# Fitting a nanobody to a bacterial pleckstrin homology domain

How do you hold a surface that mixes oily side chains with polar ones? This site, on a pleckstrin homology domain-containing protein from Fructobacillus, offers leucines among threonines, a tyrosine and charged groups. A binder has to shield the hydrocarbon from water without stranding the polar atoms.

Target sequence: MENRVYIQQNQLVVEPVGLNKLTTLKTHLIFPITHVAGASLDSGILADPKGLRAGGTHTANYWGGSFHQNNETTFYNVKANEIPVVIQLQNEKYDRLVLGVKNPEQLVQSINNQL

Starting nanobody: DVQLVESGGGLVHPGGSLRLSCAASGRTSGIEEMGWFRQAPGKDREFVAAISRSEGSTYYADSVQGRFTISRDNDKNSVYLQMNSLKPEDTAVYYCAAVVAVRRGGGDKYSLYWGRGTQVTVSS

Predicted complex (target, then binder):
């Protein structure tokens, strides 16, 4: 798994794990939970065009970092063979996060139960 | 704080080799990961390779896989990038980066540190 994700003190915290801090150029991302619009699983999103890479890394089977397309910015930290968690944001520089995590179904439920 | 100093850049013909070094100094005990990025003129900085200080695990960009090897010397707080089979598209300023844990007890906090870069030019 590429991310440790949890909610603490009304904040969503996303921590890229280990070397992914370098491949994403982020040590943490922190958002107020009120800026979270929702979470879902979306295995098809990785086939979508990702736009221009603004930092981080893309390989044949991995996307890390910030990507800009259609006036939106998406943070990826996910392998191609995972079912990503998509977290939609509002009032943030990122419009959404696309994340590989250990227990994706549990994370989605945990986030949505706190909205 | 951590300082990173790169060396080993230069001019080389296509197919040649160079070895980059990055020496860390300062509060180096918190370094957890080190790596290399590069930036060609007019392009965004891109990831090249990274290595974990404790486990020695590595990761490479597709464009350098099989040609570049990252290695470490923890006693010297240094990492190296052996670059073989160099191509004109490898021409860039190469930057060393480190992830440093800066706080204990109340929770982990990490910072990214960058070197000033070393020029690599691959040309006929």
């Amino acid at each position: 798994m590429e991310n440790r994700v949890y909610i603490q003190q009304n904040q969503l915290v996303v921590e890229p794990v280990g070397l992914n801090k370098l491949t994403t150029l982020k040590t943490h991302l922190i958002f107020p939970i009120t800026h979270v619009a929702g979470a879902s699983l979306d295995s098809g999103i990785l086939a979508d065009p990702k736009g221009l890479r603004a930092g981080g890394t893309h390989t044949a089977n991995y996307w890390g970092g910030s990507f800009h397309q259609n006036n939106e910015t998406t943070f990826y930290n996910v392998k191609a063979n995972e079912i990503p968690v998509v977290i939609q944001l509002q009032n943030e520089k990122y419009d959404r996060l696309v994340l590989g995590v250990k227990n994706p179904e549990q994370l989605v439920q945990s986030i949505n139960n706190q909205l | 704080d951590v300082q990173l100093v790169e060396s080993g850049g230069g001019l080389v013909h296509p197919g040649g080799s160079l070895r980059l070094s990055c020496a860390a100094s300062g509060r180096t005990s918190g370094i957890e990961e080190m790596g290399w990025f590069r930036q060609a003129p007019g392009k965004d900085r891109e990831f090249v390779a990274a290595i974990s200080r404790s486990e020695g695990s590595t990761y490479y960009a597709d464009s350098v896989q099989g040609r570049f090897t990252i290695s470490r010397d923890n006693d010297k707080n240094s990492v190296y990038l052996q670059m073989n089979s160099l191509k004109p598209e490898d021409t860039a300023v190469y930057y060393c980066a480190a992830v440093v844990a800066v706080r204990r007890g109340g929770g982990d906090k990490y910072s990214l540190y960058w070197g000033r870069g070393t020029q690599v030019t691959v040309s006929s």

Residues are numbered sequentially along each chain, not by an antibody scheme. The target's Leu19, Lys21, Leu22 and Thr23 are helical, Thr57, Thr59 and Tyr62 lie in strands, and Gly18, Leu25, Thr27, Arg53 and Ala60 sit in loops. The nanobody meets them with its framework and its three variable loops, the CDRs.

Every structure and every mutation's effect here is computed, not measured. Each candidate mutates the baseline, the best nanobody so far, and is compared with it.

## Ala50→Ile

Ala50 in CDR2 only grazes the target's Leu19 and Leu22. What does a larger hydrophobic side chain do here?

Result: The modelled interface deteriorates sharply, and no reliable binding pose emerges. Isoleucine suits leucines chemically, so the likely problem is space.

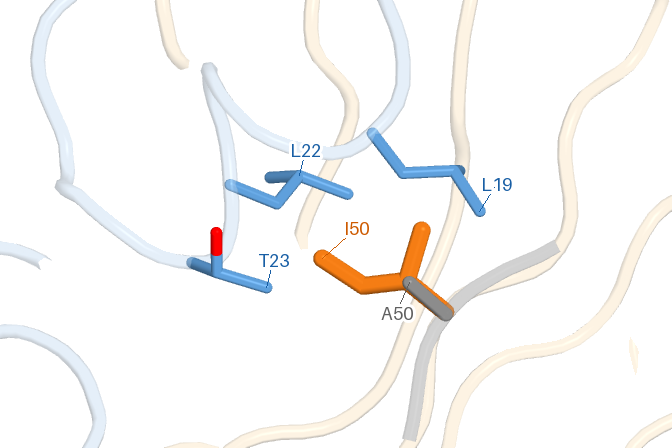
Ala50→Ile laid onto the baseline's pose, with the old side chain gray, the new one orange and the target's Leu19, Leu22 and Thr23 blue. Each close-up shows one of several predicted models, with close polar atoms joined by dashes; the text counts only contacts that most of the models share.

## Glu33→Ala

Glu33 in CDR1 rests against the target's Gly18 and Leu19. What happens when it shrinks to a methyl group?

Result: A large predicted loss. Ala33 merely brushes the target's Leu19 and Leu22, and the binder's Tyr59 loses both its packing and its hydrogen bond with target Thr59. Glutamate may help seat the wider interface.

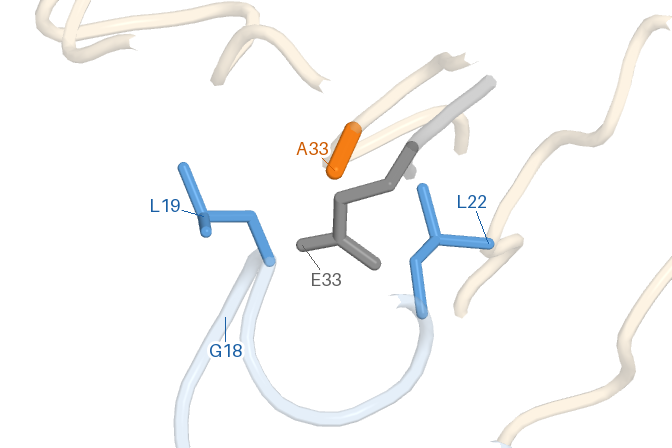
Glu33→Ala beside the target's Gly18, Leu19 and Leu22.

## Thr58→His

Thr58 in CDR2 makes glancing contact with target Leu19. How does a polar ring fare in its place?

Result: The ranking is essentially unchanged, so the baseline stays. His58 is just as marginal to Leu19, suggesting that this side chain contributes little.

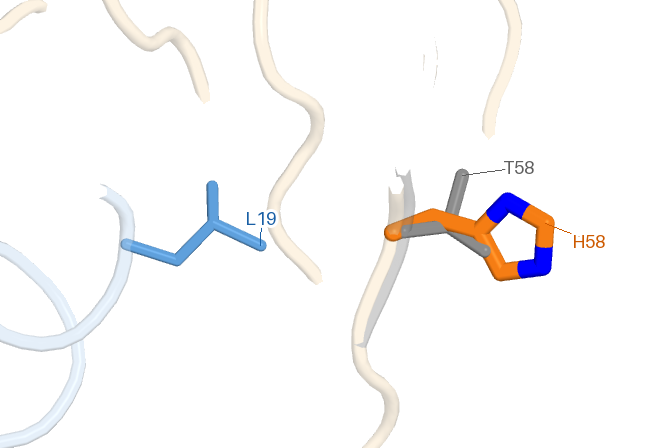
Thr58→His near the target's Leu19.

## Thr58→Leu

The same threonine, at the fringe of target Leu19, now becomes purely hydrophobic. Does the change of character matter?

Result: The mutation is predicted to be harmless, without earning a place. Leu58 still only skims Leu19, and matching chemistry probably counts for little without close contact.

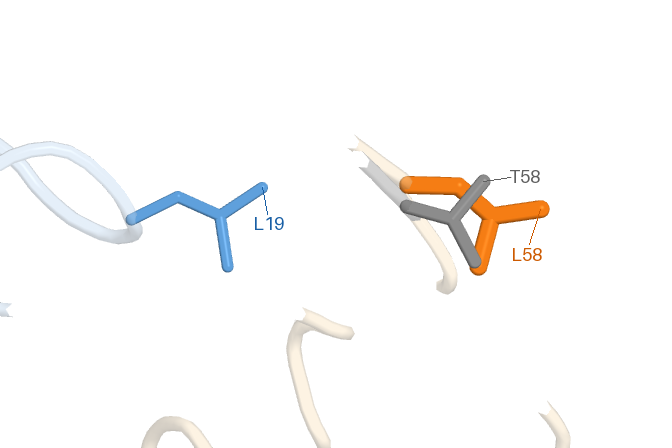
Thr58→Leu near the target's Leu19.

## Ser52→Phe

Ser52 in CDR2 also touches target Leu19 lightly. What follows from placing an aromatic ring here?

Result: The candidate ranks far lower and has no dependable pose. The ring probably needs more room than this spot offers.

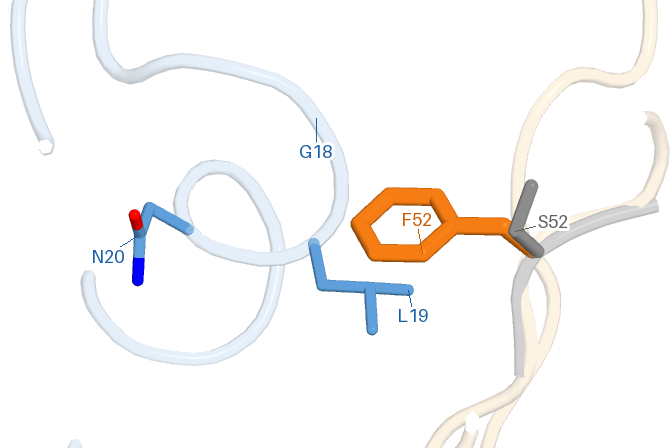
Ser52→Phe laid onto the baseline's pose, with the target's Gly18, Leu19 and Asn20.

## Lys109→Asn

Lys109 in CDR3 makes no consistent contact with the target. Does it matter if it becomes shorter and neutral?

Result: The modelled interface improves, and this candidate becomes the baseline. Asn109 has no lasting contact either, so the contacts do not explain the gain. Removing a positive charge near a site bearing lysine and arginine might help, as might a change in loop shape.

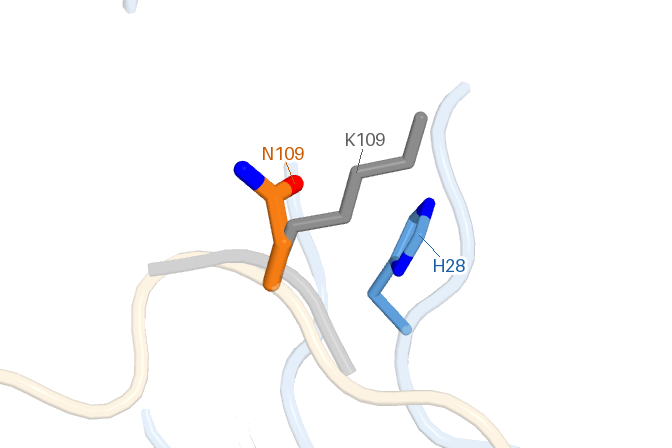
Lys109→Asn with the target's His28.

## Ser57→His

The binder's Ser57, in CDR2, grazes target Leu19. How does the interface respond to histidine here?

Result: The ranking holds about level, and serine stays. His57 remains peripheral to Leu19. In CDR3, Tyr110 gains a backbone hydrogen bond to target Thr27 and Leu112 settles against that threonine, so added contacts need not mean a predicted gain.

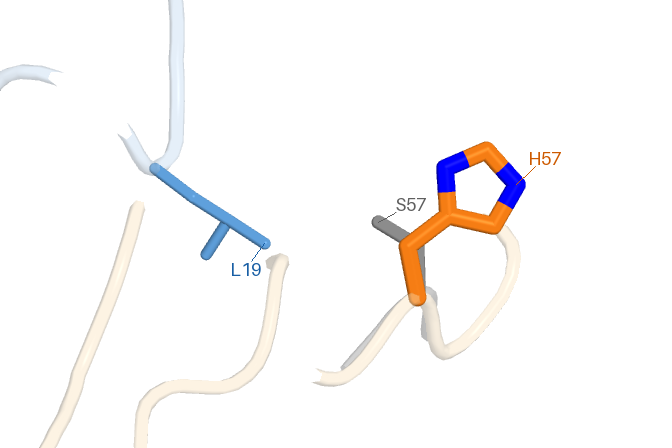
Ser57→His near the target's Leu19.

## Ala50→Phe

Ala50 still lies at the edge of the target's Leu19 and Leu22. Does a flat ring behave differently from branched isoleucine?

Result: It too is predicted to be very harmful, leaving no trustworthy pose. With two different shapes faring alike, size is the likeliest cause.

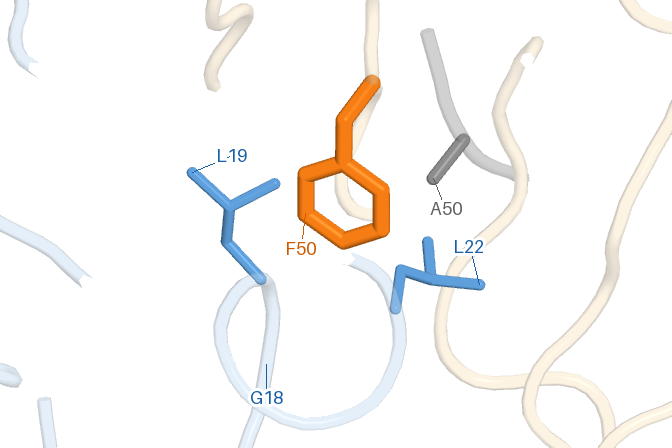
Ala50→Phe with the target's Gly18, Leu19 and Leu22.

## Tyr59→Phe

The binder's Tyr59, in CDR2, lies against the target's Thr23, Thr59 and Tyr62 and hydrogen-bonds to that Thr59. What is its hydroxyl worth?

Result: Removing it is predicted to strengthen binding, and Phe59 joins Asn109 in the baseline. The ring keeps its packing partners without the hydrogen bond. The binder's Phe47 also reaches target Leu22, and its Leu112 meets target Thr27. The bond may not have repaid the cost of taking the hydroxyl out of water.

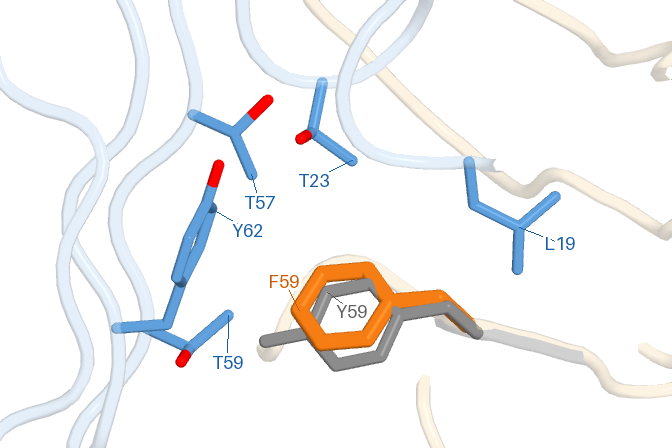
Tyr59→Phe among the target's Leu19, Thr23, Thr57, Thr59 and Tyr62.

## Glu33→Leu

Glu33 sits against the target's Gly18 and Leu19, with no salt bridge to the target. How does a hydrophobic residue of similar size compare?

Result: The predicted loss is severe, with no convincing pose. Bulk alone apparently cannot replace glutamate, whose polar tip or unbranched stem may matter.

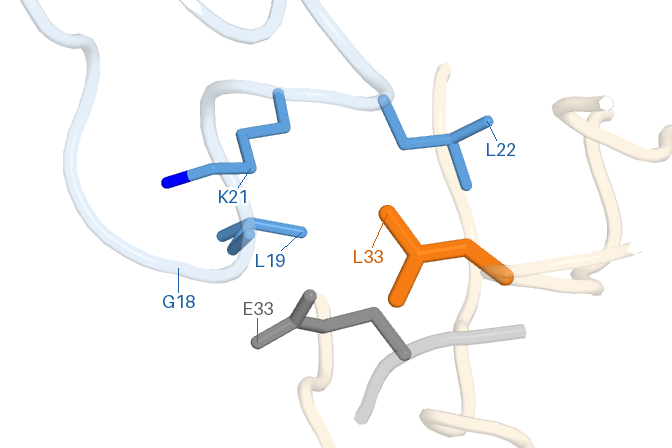
Glu33→Leu with the target's Gly18, Leu19, Lys21 and Leu22.

## Glu33→Trp

Tryptophan offers a much broader surface than the glutamate lying against target Gly18 and Leu19. What does that do?

Result: The candidate falls far below the baseline and cannot be placed with confidence. Crowding is plausible, though tryptophan also lacks the carboxylate, as alanine and leucine do.

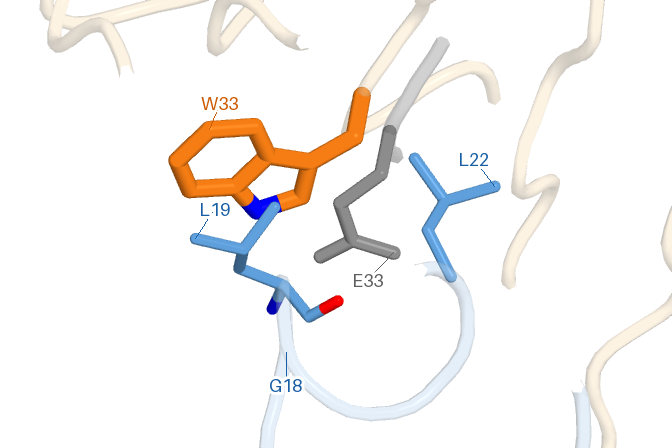
Glu33→Trp with the target's Gly18, Leu19 and Leu22.

## Ser52→Gly

Ser52 has only its light contact with target Leu19. What if the side chain goes altogether?

Result: The mutation is predicted to be neutral and is not kept. Gly52 still grazes Leu19, while the binder's Phe47 slips off target Leu22. Together with the phenylalanine result, this suggests that smallness matters more here than the hydroxyl.

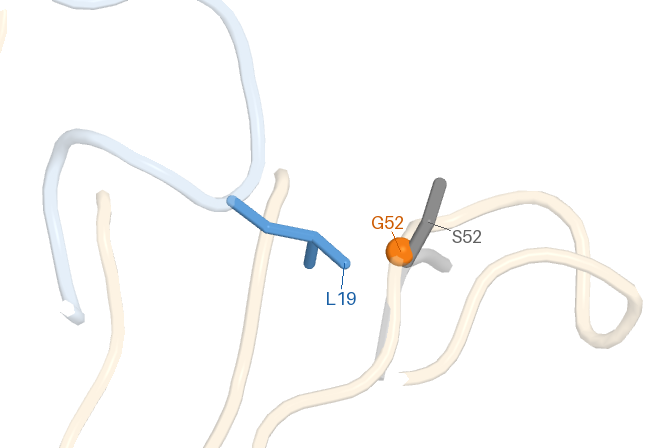
Ser52→Gly near the target's Leu19.

## Gly35→Arg

Gly35 in CDR1 just reaches target Leu22. How does a long, positively charged side chain fare here?

Result: The modelled interface deteriorates badly, and the pose becomes uncertain. Arginine probably takes space that Leu22 needs and puts charge in oily surroundings, though one mutation cannot separate these effects.

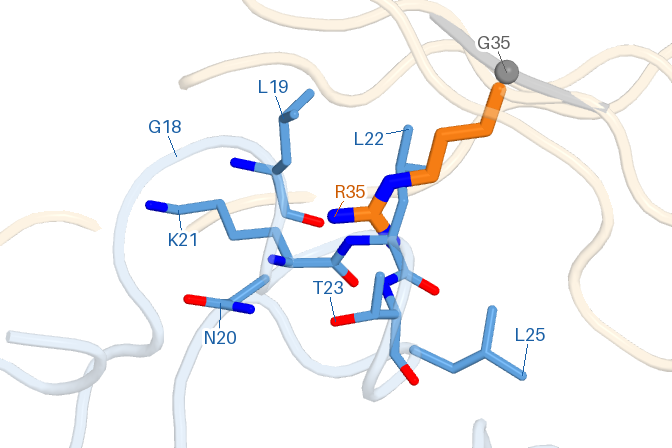
Gly35→Arg laid onto the baseline's pose, with the target's Gly18 through Thr23 and Leu25.

## Glu33→Asp

Aspartate keeps the charge of Glu33, which contacts target Gly18 and Leu19, but is one carbon shorter. Does that carbon count?

Result: The candidate ranks lower, though the drop is milder than for the uncharged replacements. Asp33 contacts Leu19 and hydrogen-bonds to its backbone, but loses Gly18, and the binder's Phe47 leaves target Leu22. Both the carboxylate and its reach seem to matter.

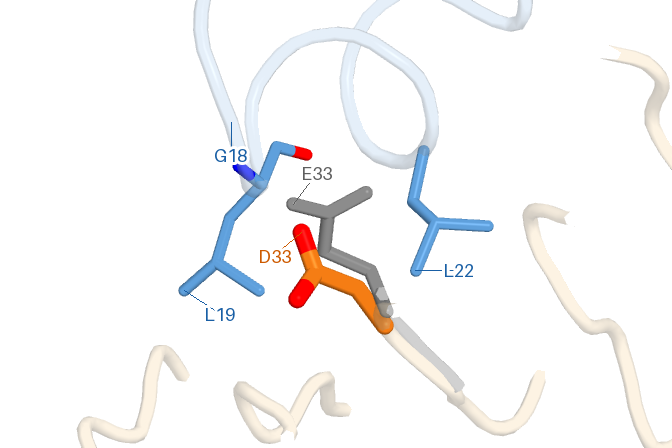
Glu33→Asp with the target's Gly18, Leu19 and Leu22.

## Glu33→Ala with Asn109 and Phe59 present

Glu33 still meets target Gly18 and Leu19, but the baseline has changed since alanine was first tried. Does the answer change too?

Result: Again the mutation is predicted to weaken binding greatly. The binder's Ala33 and Phe59 both lean on Leu19, while its Phe47 and Ala50 lose their hold on target Leu22. The preference for glutamate therefore seems independent of Tyr59's hydrogen bond.

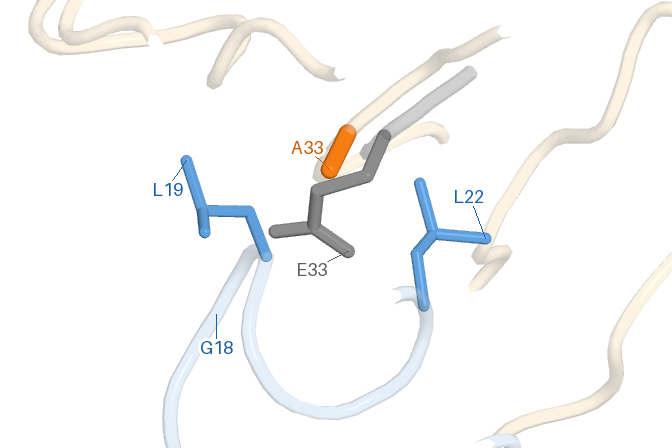
Glu33→Ala in the updated baseline, with the target's Gly18, Leu19 and Leu22.

## Met34→Gln

Met34 in CDR1 has a faint contact with target Leu22. What does a polar side chain of similar length do?

Result: There is no clear predicted gain or loss, and methionine stays. Gln34 remains marginal, though the binder's Glu33 now also meets Leu22. This position usually faces the nanobody's core, which may explain the indifference.

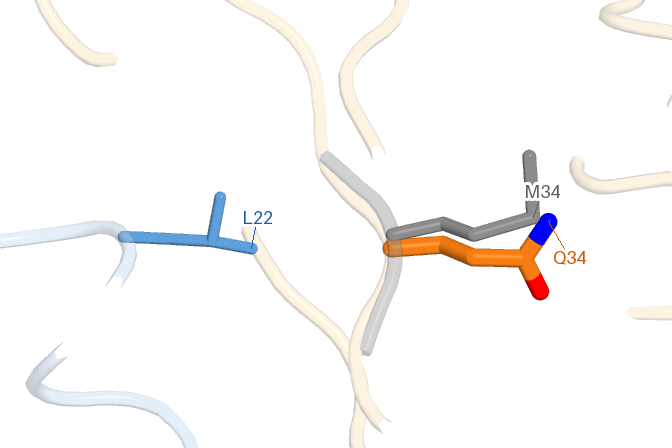
Met34→Gln near the target's Leu22.

## Ala97→Trp

Ala97, at the base of CDR3, brushes target Leu22. How does tryptophan compare?

Result: A steep predicted loss, with no reliable pose. Like the binder's Gly35 and Ala50, this small residue probably leaves room for Leu22.

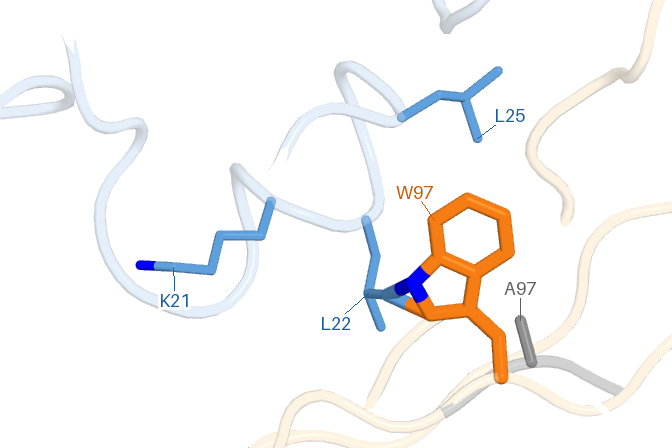
Ala97→Trp with the target's Lys21, Leu22 and Leu25.

## Leu112→Phe

Leu112 in CDR3 lies against the target's Leu25 and Thr27. What changes with an aromatic ring?

Result: The candidate ranks about the same, so leucine stays. Phe112 keeps those partners and adds the target's Lys21, Leu22 and Lys26. There seems to be room here, but the contacts do not explain why wider coverage brings no benefit.

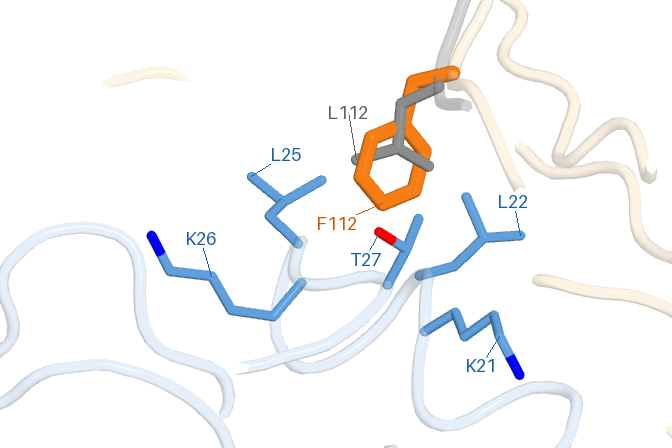
Leu112→Phe with the target's Lys21, Leu22, Leu25, Lys26 and Thr27.

## The final design: Lys109→Asn + Tyr59→Phe

The best design carries these two mutations. It ranks far higher than the starting nanobody, and its interface is predicted with confidence.

Final nanobody: DVQLVESGGGLVHPGGSLRLSCAASGRTSGIEEMGWFRQAPGKDREFVAAISRSEGSTFYADSVQGRFTISRDNDKNSVYLQMNSLKPEDTAVYYCAAVVAVRRGGGDNYSLYWGRGTQVTVSS

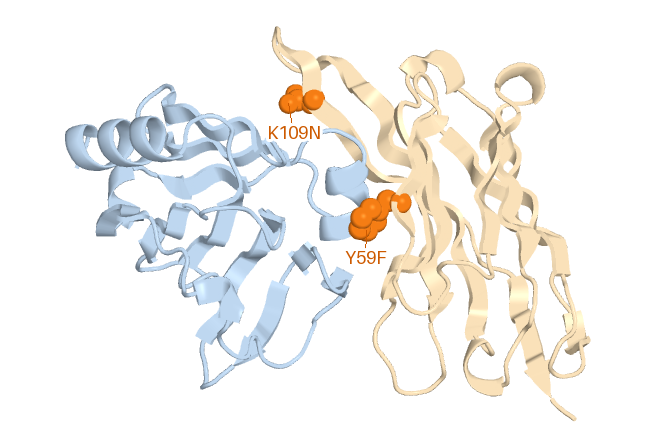
The final complex, with the target pale blue, the binder pale orange and the mutated side chains as orange spheres.

## What this target wants

The predictions favor a hydrophobic cradle for the target's Leu22 and Leu25. The binder's Phe37, Phe47, Ala50 and Val99 meet Leu22, while its Phe37, Leu112 and Trp114 cover Leu25. Its Tyr110 lies against target Lys21 and Thr27. At the polar end, the binder's Glu46 forms a salt bridge with target Arg53, and its Asp62 hydrogen-bonds to the backbone of target Ala60. Of these binder positions, only 50 and 112 were varied, so the other roles rest on the modelled structure.

Among the tested positions, the predictions favor glutamate at 33, against target Gly18 and Leu19, and phenylalanine over tyrosine at 59, against target Thr23, Thr59 and Tyr62. Asparagine is preferred to lysine at 109, for reasons that remain unclear. Positions 34, 57, 58 and 112 tolerate the replacements tried.

Above all, the predictions argue against replacing Glu33 or adding bulk at binder positions 35, 50, 52 and 97. A small residue that scarcely touches the target may be providing the room that its leucines need.